# Reshaping a nanobody against a phage head-tail adapter protein

Our target was the phage head-tail adapter protein from Dietzia.

Target sequence: MIVFQDRAVLERREIVDRDRYGSPIYADVEIPVRCTMSPLGSTETVAHRDMVSTRYRMLTGPRTEIKPADRVVWRGVDYDVDGDVERHTVAGRDHHFEVILKRTTG

Starting nanobody, numbered sequentially rather than by an antibody scheme: EVQLVESGGGLVQPGRSLTLSCAASGFNSDINAMGWYRQAPGKQRELVAAIKDEAILRADSVKGRFTISRDNAKNSIYLQMNSLRPEDTALYYCAAGSELSEAEYWGQGTQVTVSS

Co-folded model of the target and the binder:
Amino acid sequence: MIVFQDRAVLERREIVDRDRYGSPIYADVEIPVRCTMSPLGSTETVAHRDMVSTRYRMLTGPRTEIKPADRVVWRGVDYDVDGDVERHTVAGRDHHFEVILKRTTG
Amino acid sequence: EVQLVESGGGLVQPGRSLTLSCAASGFNSDINAMGWYRQAPGKQRELVAAIKDEAILRADSVKGRFTISRDNAKNSIYLQMNSLRPEDTALYYCAAGSELSEAEYWGQGTQVTVSS
């Protein structure tokens, strides 16, 4: 049984139109999610001397599919997906998704 | 029949704020998203912001300045426009459809003019 006690926001860039020259017009889609955040990496100082890990394991429920290009914002800190999204199933149904996150540099 | 009624447009000075409102009626079960588009003279209509369930879409040009919200009890959406610039001058349309970037129904529009 997984308890999704944390709250984060997925930021997903999408093409929503093209201009008259054929160039893509982008928008951000922001999706609030419940999740479990477990630290994996070294702690580092962020603005205001807060200490956070450089990497996290993030779990989400079966209705909250994470995409590899998503950015995750949690407690004011940005993370990128590091590697593949693991889909975990039980009895032929999605049970949860798992990703490794790394803190966004820059 | 689906009807969308915008309000809150006007003439404002640069740097000021406005709130647009859109009240919806006549929705059926196929309409899951609402949003705001704008069209300046001589330009293509562009998506500004949309909301579907908890997901929010905002165009890059307004990120950090505009906020969309929804009141499900009133079947209404709102666009809070802060730090307005002359380039935000446009006719603003409320729109509704099945997806965040798919407009099937349109209001008549409300004019926003940002000028000294």

All structures and binding effects here were computed, and none was tested in the laboratory.

## Round 1: I56R

We began in the binder's CDR2, where Ile56 made a backbone hydrogen bond with target Glu30. With arginine there, predicted binding was stronger, and this design became the current lead. The contacts were unchanged, so they did not explain the gain, though a positive charge may have suited the acidic neighbor.

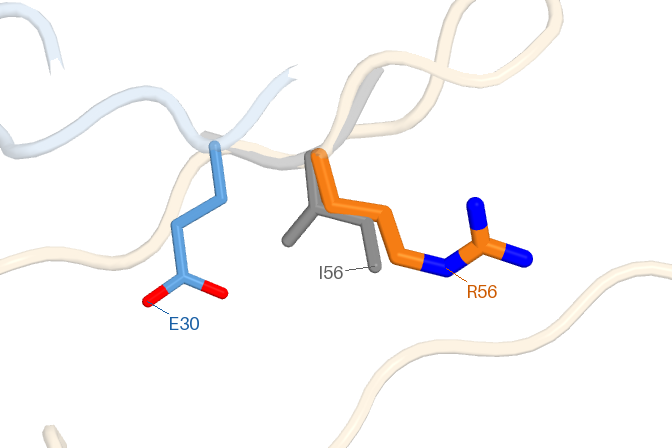
I56R beside target Glu30, with the old side chain gray, the new one orange and target residues blue. Dashes in these pictures mark polar contacts in a single prediction; only those that persist from model to model count as bonds in the text.

## Round 2: A55N/L57K

Also in CDR2, Ala55 grazed target Val29, Glu30 and Ile31, while Leu57 rested against target Ala27 and Val29. The pair of swaps was predicted to be severely damaging. No reliable binding pose emerged. Polar groups may have fitted this greasy patch poorly, but neither swap could be blamed individually.

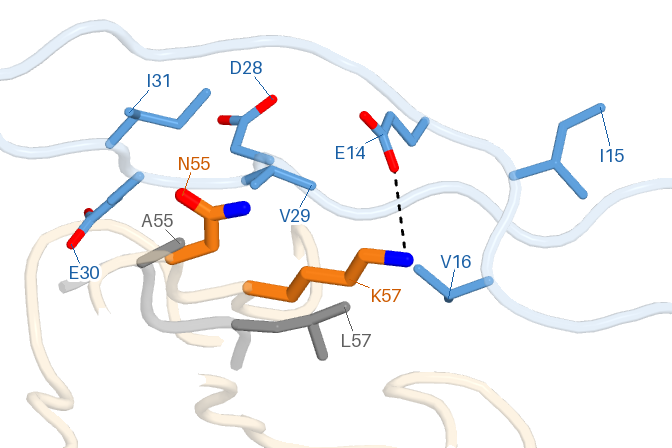
A55N/L57K with target residues Glu14 to Val16 and Asp28 to Ile31.

## Round 3: R56K/R58Y

Binder Arg56 held the backbone of target Glu30. Nearby in CDR2, Arg58 bonded to the backbone of target Asp28 and formed a salt bridge with Glu30. Replacing both was predicted to be neutral, and the current lead stayed.

Both backbone bonds survived. Tyr58 lay against Glu30, which now formed a salt bridge with the binder's framework Lys63, perhaps compensating for the one lost.

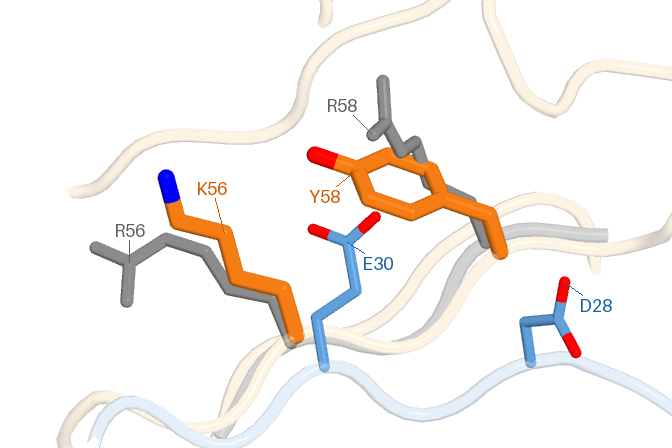
R56K/R58Y next to target Asp28 and Glu30.

## Round 4: S101V

Over in CDR3, Ser101 sat against target Val16. How did a valine fare there? It was far inferior by the score. Val101 still touched Val16, and binder Leu57 now did too, so the contacts offered no clear explanation.

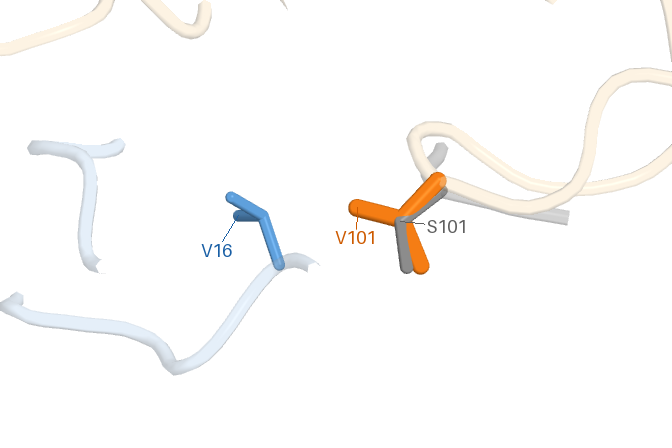
S101V alongside target Val16.

## Round 5: E54D/A55K

Back in CDR2, Glu54 leaned on target Pro32, and Ala55 skimmed target Val29 to Ile31. Predicted binding became much weaker with these swaps, and the complex could not be modeled with confidence. A charged lysine beside nonpolar target residues was one possible cause, and the shorter reach of aspartate another.

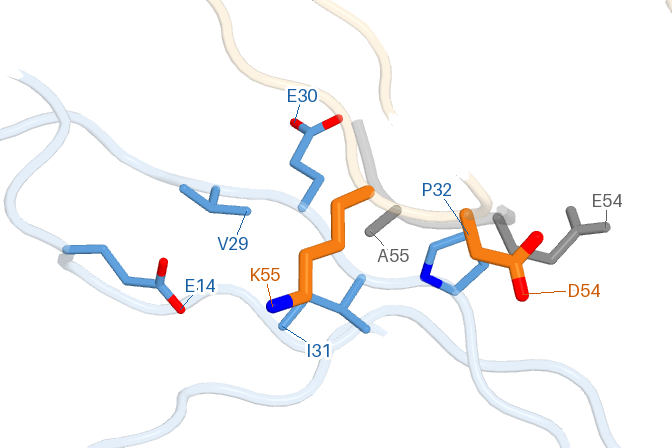
E54D/A55K with target Glu14 and Val29 to Pro32.

## Round 6: A55Y

Here binder Ala55, with its faint contact to target Val29, Glu30 and Ile31, changed alone. Tyrosine was predicted to be highly deleterious. No dependable pose was found, suggesting that a large ring was hard to accommodate against this strand.

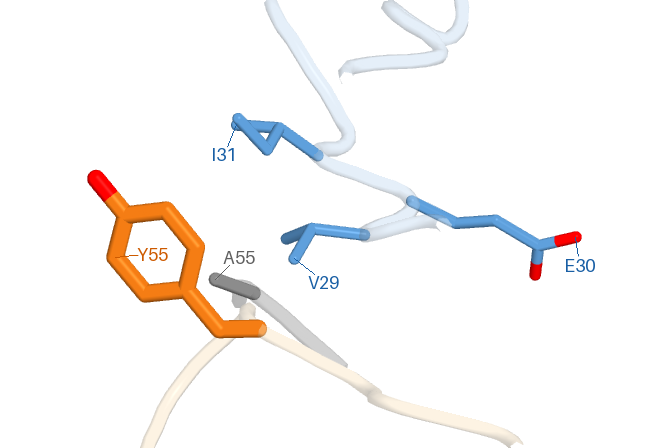
A55Y beside target Val29, Glu30 and Ile31.

## Round 7: E54V/L57Y

These swaps replaced binder Glu54, which touched target Pro32, and binder Leu57, which covered target Ala27 and Val29. Together they were predicted to be tolerated, about level with the current lead, and were not kept.

The binder shifted. Val54 only brushed the target, and Tyr57 met target Val16 and Ala27. Binder Arg58 lost its backbone bond to Asp28, and binder Asp60 left both its salt bridge with target Arg13 and its like-charge encounter with Asp28. New CDR3 contacts with target Ile15, Val16 and Asp17 may have balanced the losses.

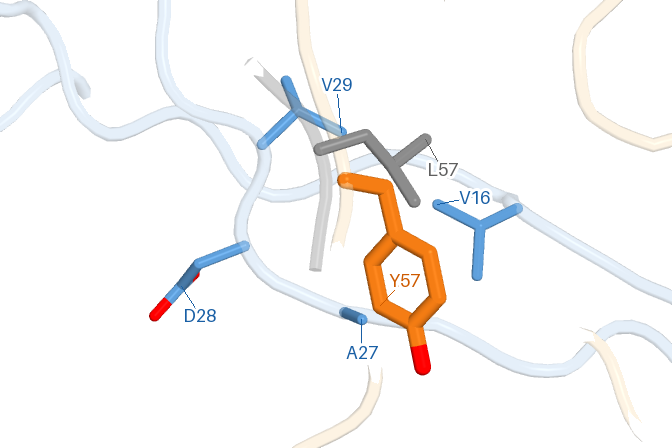
L57Y among target Val16, Ala27, Asp28 and Val29.

## Round 8: E54L/R56Y

In the current lead, Glu54 contacted target Pro32 and Arg56 paired with the backbone of target Glu30. The double swap proved greatly inferior by the score. It gave no trustworthy pose, so there were no contacts from which to read a cause.

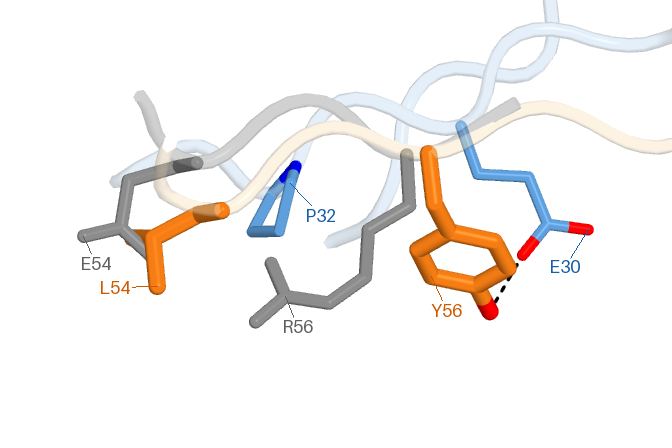
E54L/R56Y near target Glu30 and Pro32.

## Round 9: S101H

We returned to CDR3, where Ser101 touched target Val16. Histidine left predicted binding about the same, so serine remained. The Val16 contact persisted. Since this larger, polar residue was accepted, size alone seemed unlikely to explain the valine result.

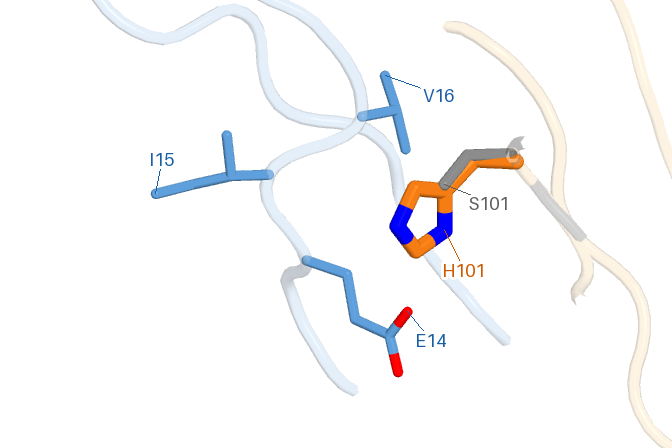
S101H with target Glu14, Ile15 and Val16.

## Round 10: R56Y

This time binder Arg56, the backbone partner of target Glu30, became tyrosine on its own. Predicted binding was far weaker.

Tyr56 kept the backbone bond, added another hydrogen bond to Glu30, and pressed against Glu30 and Pro32. However, binder Glu54 lost Pro32, and binder Arg58 lost its backbone bond to Asp28. The ring probably made its local contacts at the expense of the neighboring strand pairing, and the positive charge was gone too.

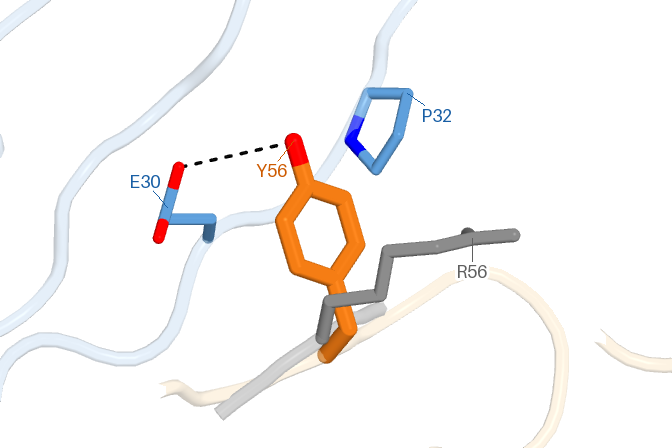
R56Y beside target Glu30 and Pro32.

## Round 11: E54Y/A55W

Aromatic residues replaced binder Glu54, on target Pro32, and binder Ala55, just within reach of target Val29 to Ile31. The combination was predicted to be very damaging.

In a shifted pose, Tyr54 hydrogen-bonded to target Glu14 and touched Ile31, while Trp55 lay on target Val16 and Val29. Binder Lys63 gained a salt bridge to target Glu11, but the Arg58 backbone bond to target Asp28 disappeared. The added bulk may have pushed CDR2 out of alignment.

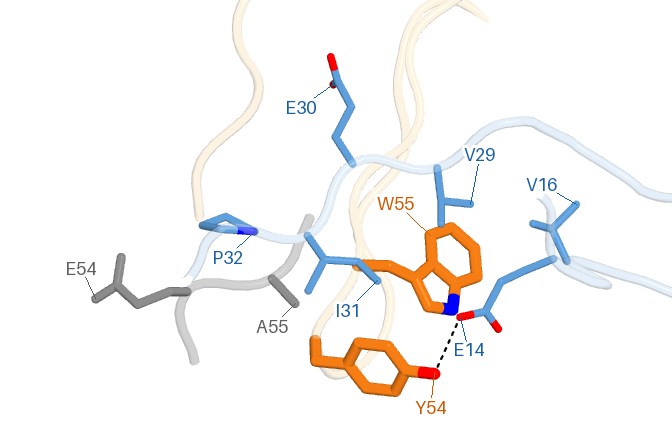
E54Y/A55W with target Glu14, Val16 and Val29 to Pro32.

## Round 12: L57I

Binder Leu57, seated on target Ala27 and Val29, was exchanged for its isomer. The result was inferior by the score. Ile57 kept Val29 but traded Ala27 for Val16, and binder Gln44 reached target Arg20. The backbone bond from binder Arg58 to Asp28 was lost, hinting that branching close to the main chain disturbed the pairing here.

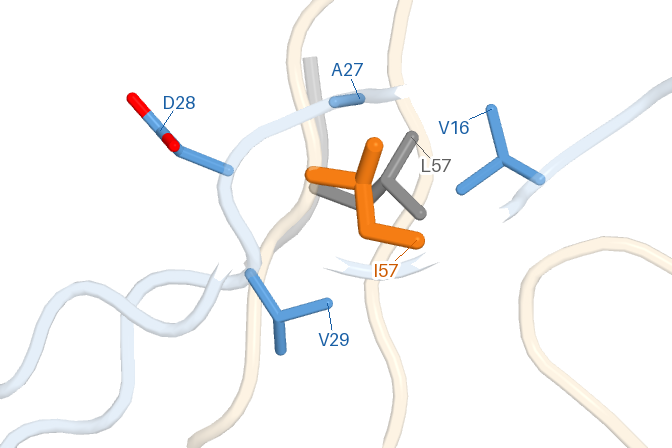
L57I among target Val16, Ala27, Asp28 and Val29.

## Round 13: R58T/S101Q

In CDR2, Arg58 had its backbone bond to target Asp28 and its salt bridge to Glu30; in CDR3, Ser101 touched target Val16. These swaps were predicted to be beneficial, and both entered the current lead.

Thr58 kept the backbone bond without the salt bridge. Gln101 retained Val16 and added a hydrogen bond to target Glu14, while binder Asp60 gained packing and a backbone bond with target Tyr26. Either the extended pairing or glutamine's polar reach could have helped, but their effects were not separated.

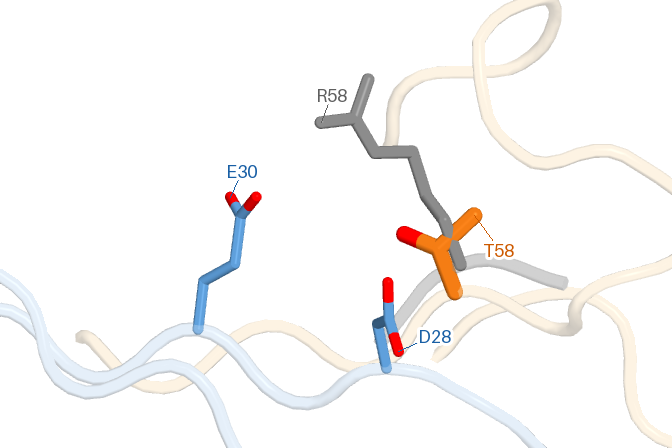
R58T next to target Asp28 and Glu30.

## Round 14: A55H/R56W

Binder Ala55 now rested on target Ile31, and Arg56 still bonded to the backbone of target Glu30. With two rings in their place, predicted binding was weaker.

His55 kept Ile31, and Trp56 kept the backbone bond while contacting target Val9, Glu30 and Pro32. Binder Lys63 gained salt bridges to target Glu11 and Glu30. Yet the backbone bonds to target Asp28 and Tyr26 both vanished, which plausibly outweighed the additions.

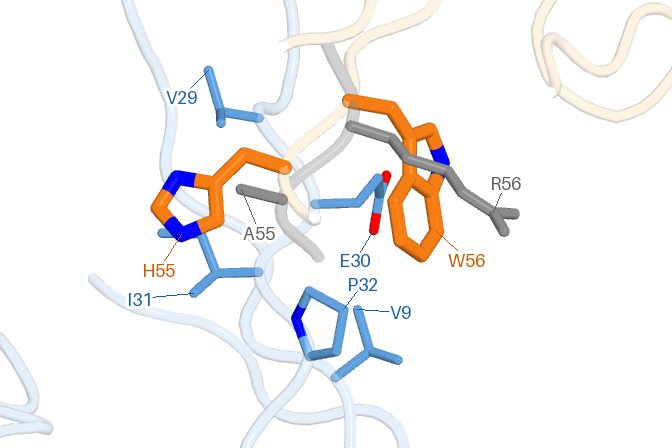
A55H/R56W with target Val9 and Val29 to Pro32.

## Round 15: R56F/Q101V

Binder Arg56 paired with target Glu30, while binder Gln101 engaged target Glu14 and Val16. Making both nonpolar was predicted to be strongly deleterious.

Phe56 retained the backbone bond and lay against Glu30 and Pro32; Val101 kept Val16 but lost Glu14. The binder also gave up the Thr58 backbone bond to Asp28 and some packing by Glu54 and Leu57. Both swaps echoed earlier setbacks, so either could have contributed.

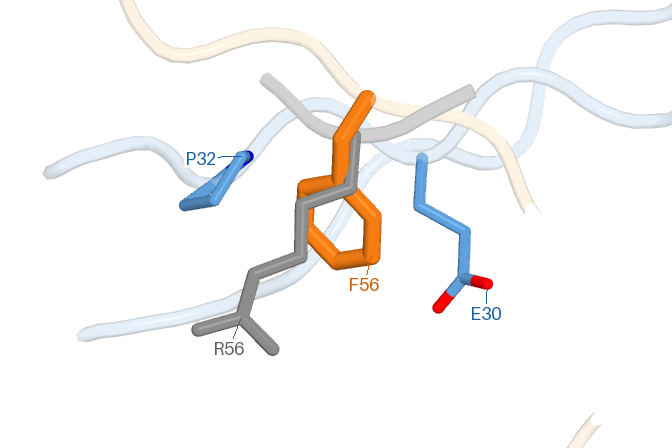
R56F near target Glu30 and Pro32.

## Round 16: A55I/A59R

Within CDR2, Ala55 contacted target Ile31, and Ala59 lightly brushed target Tyr26 and Ala27. The pair was predicted to be advantageous and joined the current lead.

Ile55 stayed on Ile31, and Arg59 formed a salt bridge with target Asp17. Binder Leu57 picked up target Val16 as binder Leu47 released it, and Gln101 bonded to the backbone of target Ile15. Framework Glu46 came close to the similarly charged Asp17. The salt bridge, fuller nonpolar packing or both may have supplied the gain.

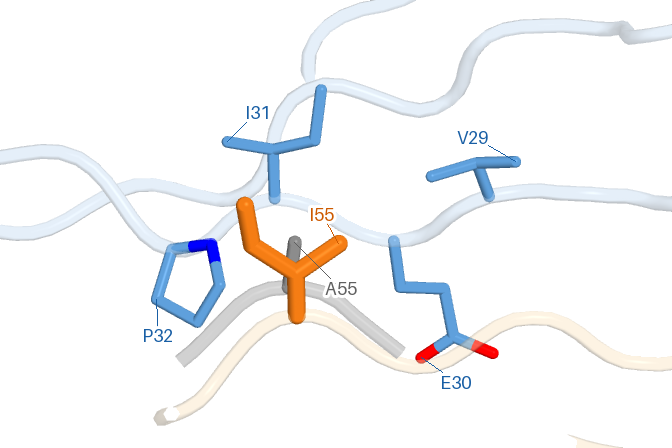
A55I beside target Val29, Glu30, Ile31 and Pro32.

## What the predictions favored

The best design carried A55I/I56R/R58T/A59R/S101Q. Its interface was confidently modeled, and its predicted binding was far stronger than that of the start.

Final sequence: EVQLVESGGGLVQPGRSLTLSCAASGFNSDINAMGWYRQAPGKQRELVAAIKDEIRLTRDSVKGRFTISRDNAKNSIYLQMNSLRPEDTALYYCAAGSELQEAEYWGQGTQVTVSS

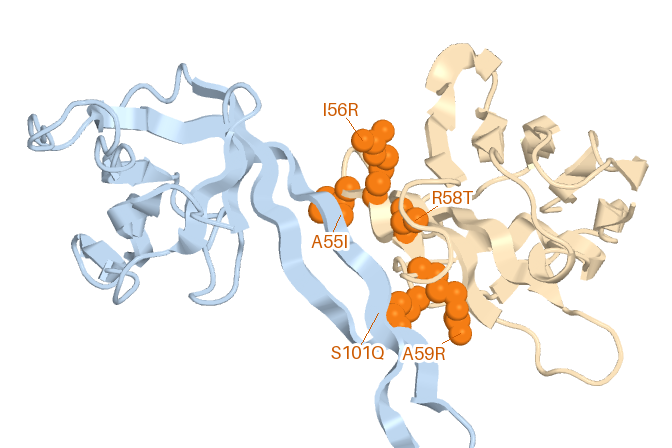
The whole final complex, with the target pale blue, the binder pale orange and side chains that differ from the start as orange spheres.

So what did this target want? The predictions favored backbone pairing along its strand, with binder positions 56, 58 and 60 bonded to target Glu30, Asp28 and Tyr26. Designs that lost the Asp28 bond fared worse, except in round 7.

They also favored aliphatic side chains on the nonpolar patch: binder Ile55 on target Ile31, and binder Leu57 across target Val16, Ala27 and Val29. Complementary charges surrounded it, with binder Arg56, Arg59, Asp60 and Lys63 forming salt bridges in the final model to target Glu30, Asp17, Arg13 and Asp28, respectively. Position 58 did not appear to need a charge, and position 101 suited a polar residue, with glutamine reaching target Glu14. Of the retained swaps, only I56R was tested alone.

The predictions argued against aromatic rings at binder positions 55 and 56, isoleucine at 57 and valine at 101. Less certainly, because they came in pairs, they disfavored asparagine or lysine at 55 and lysine at 57. Extra side-chain contacts seldom made up for lost backbone pairing in these models.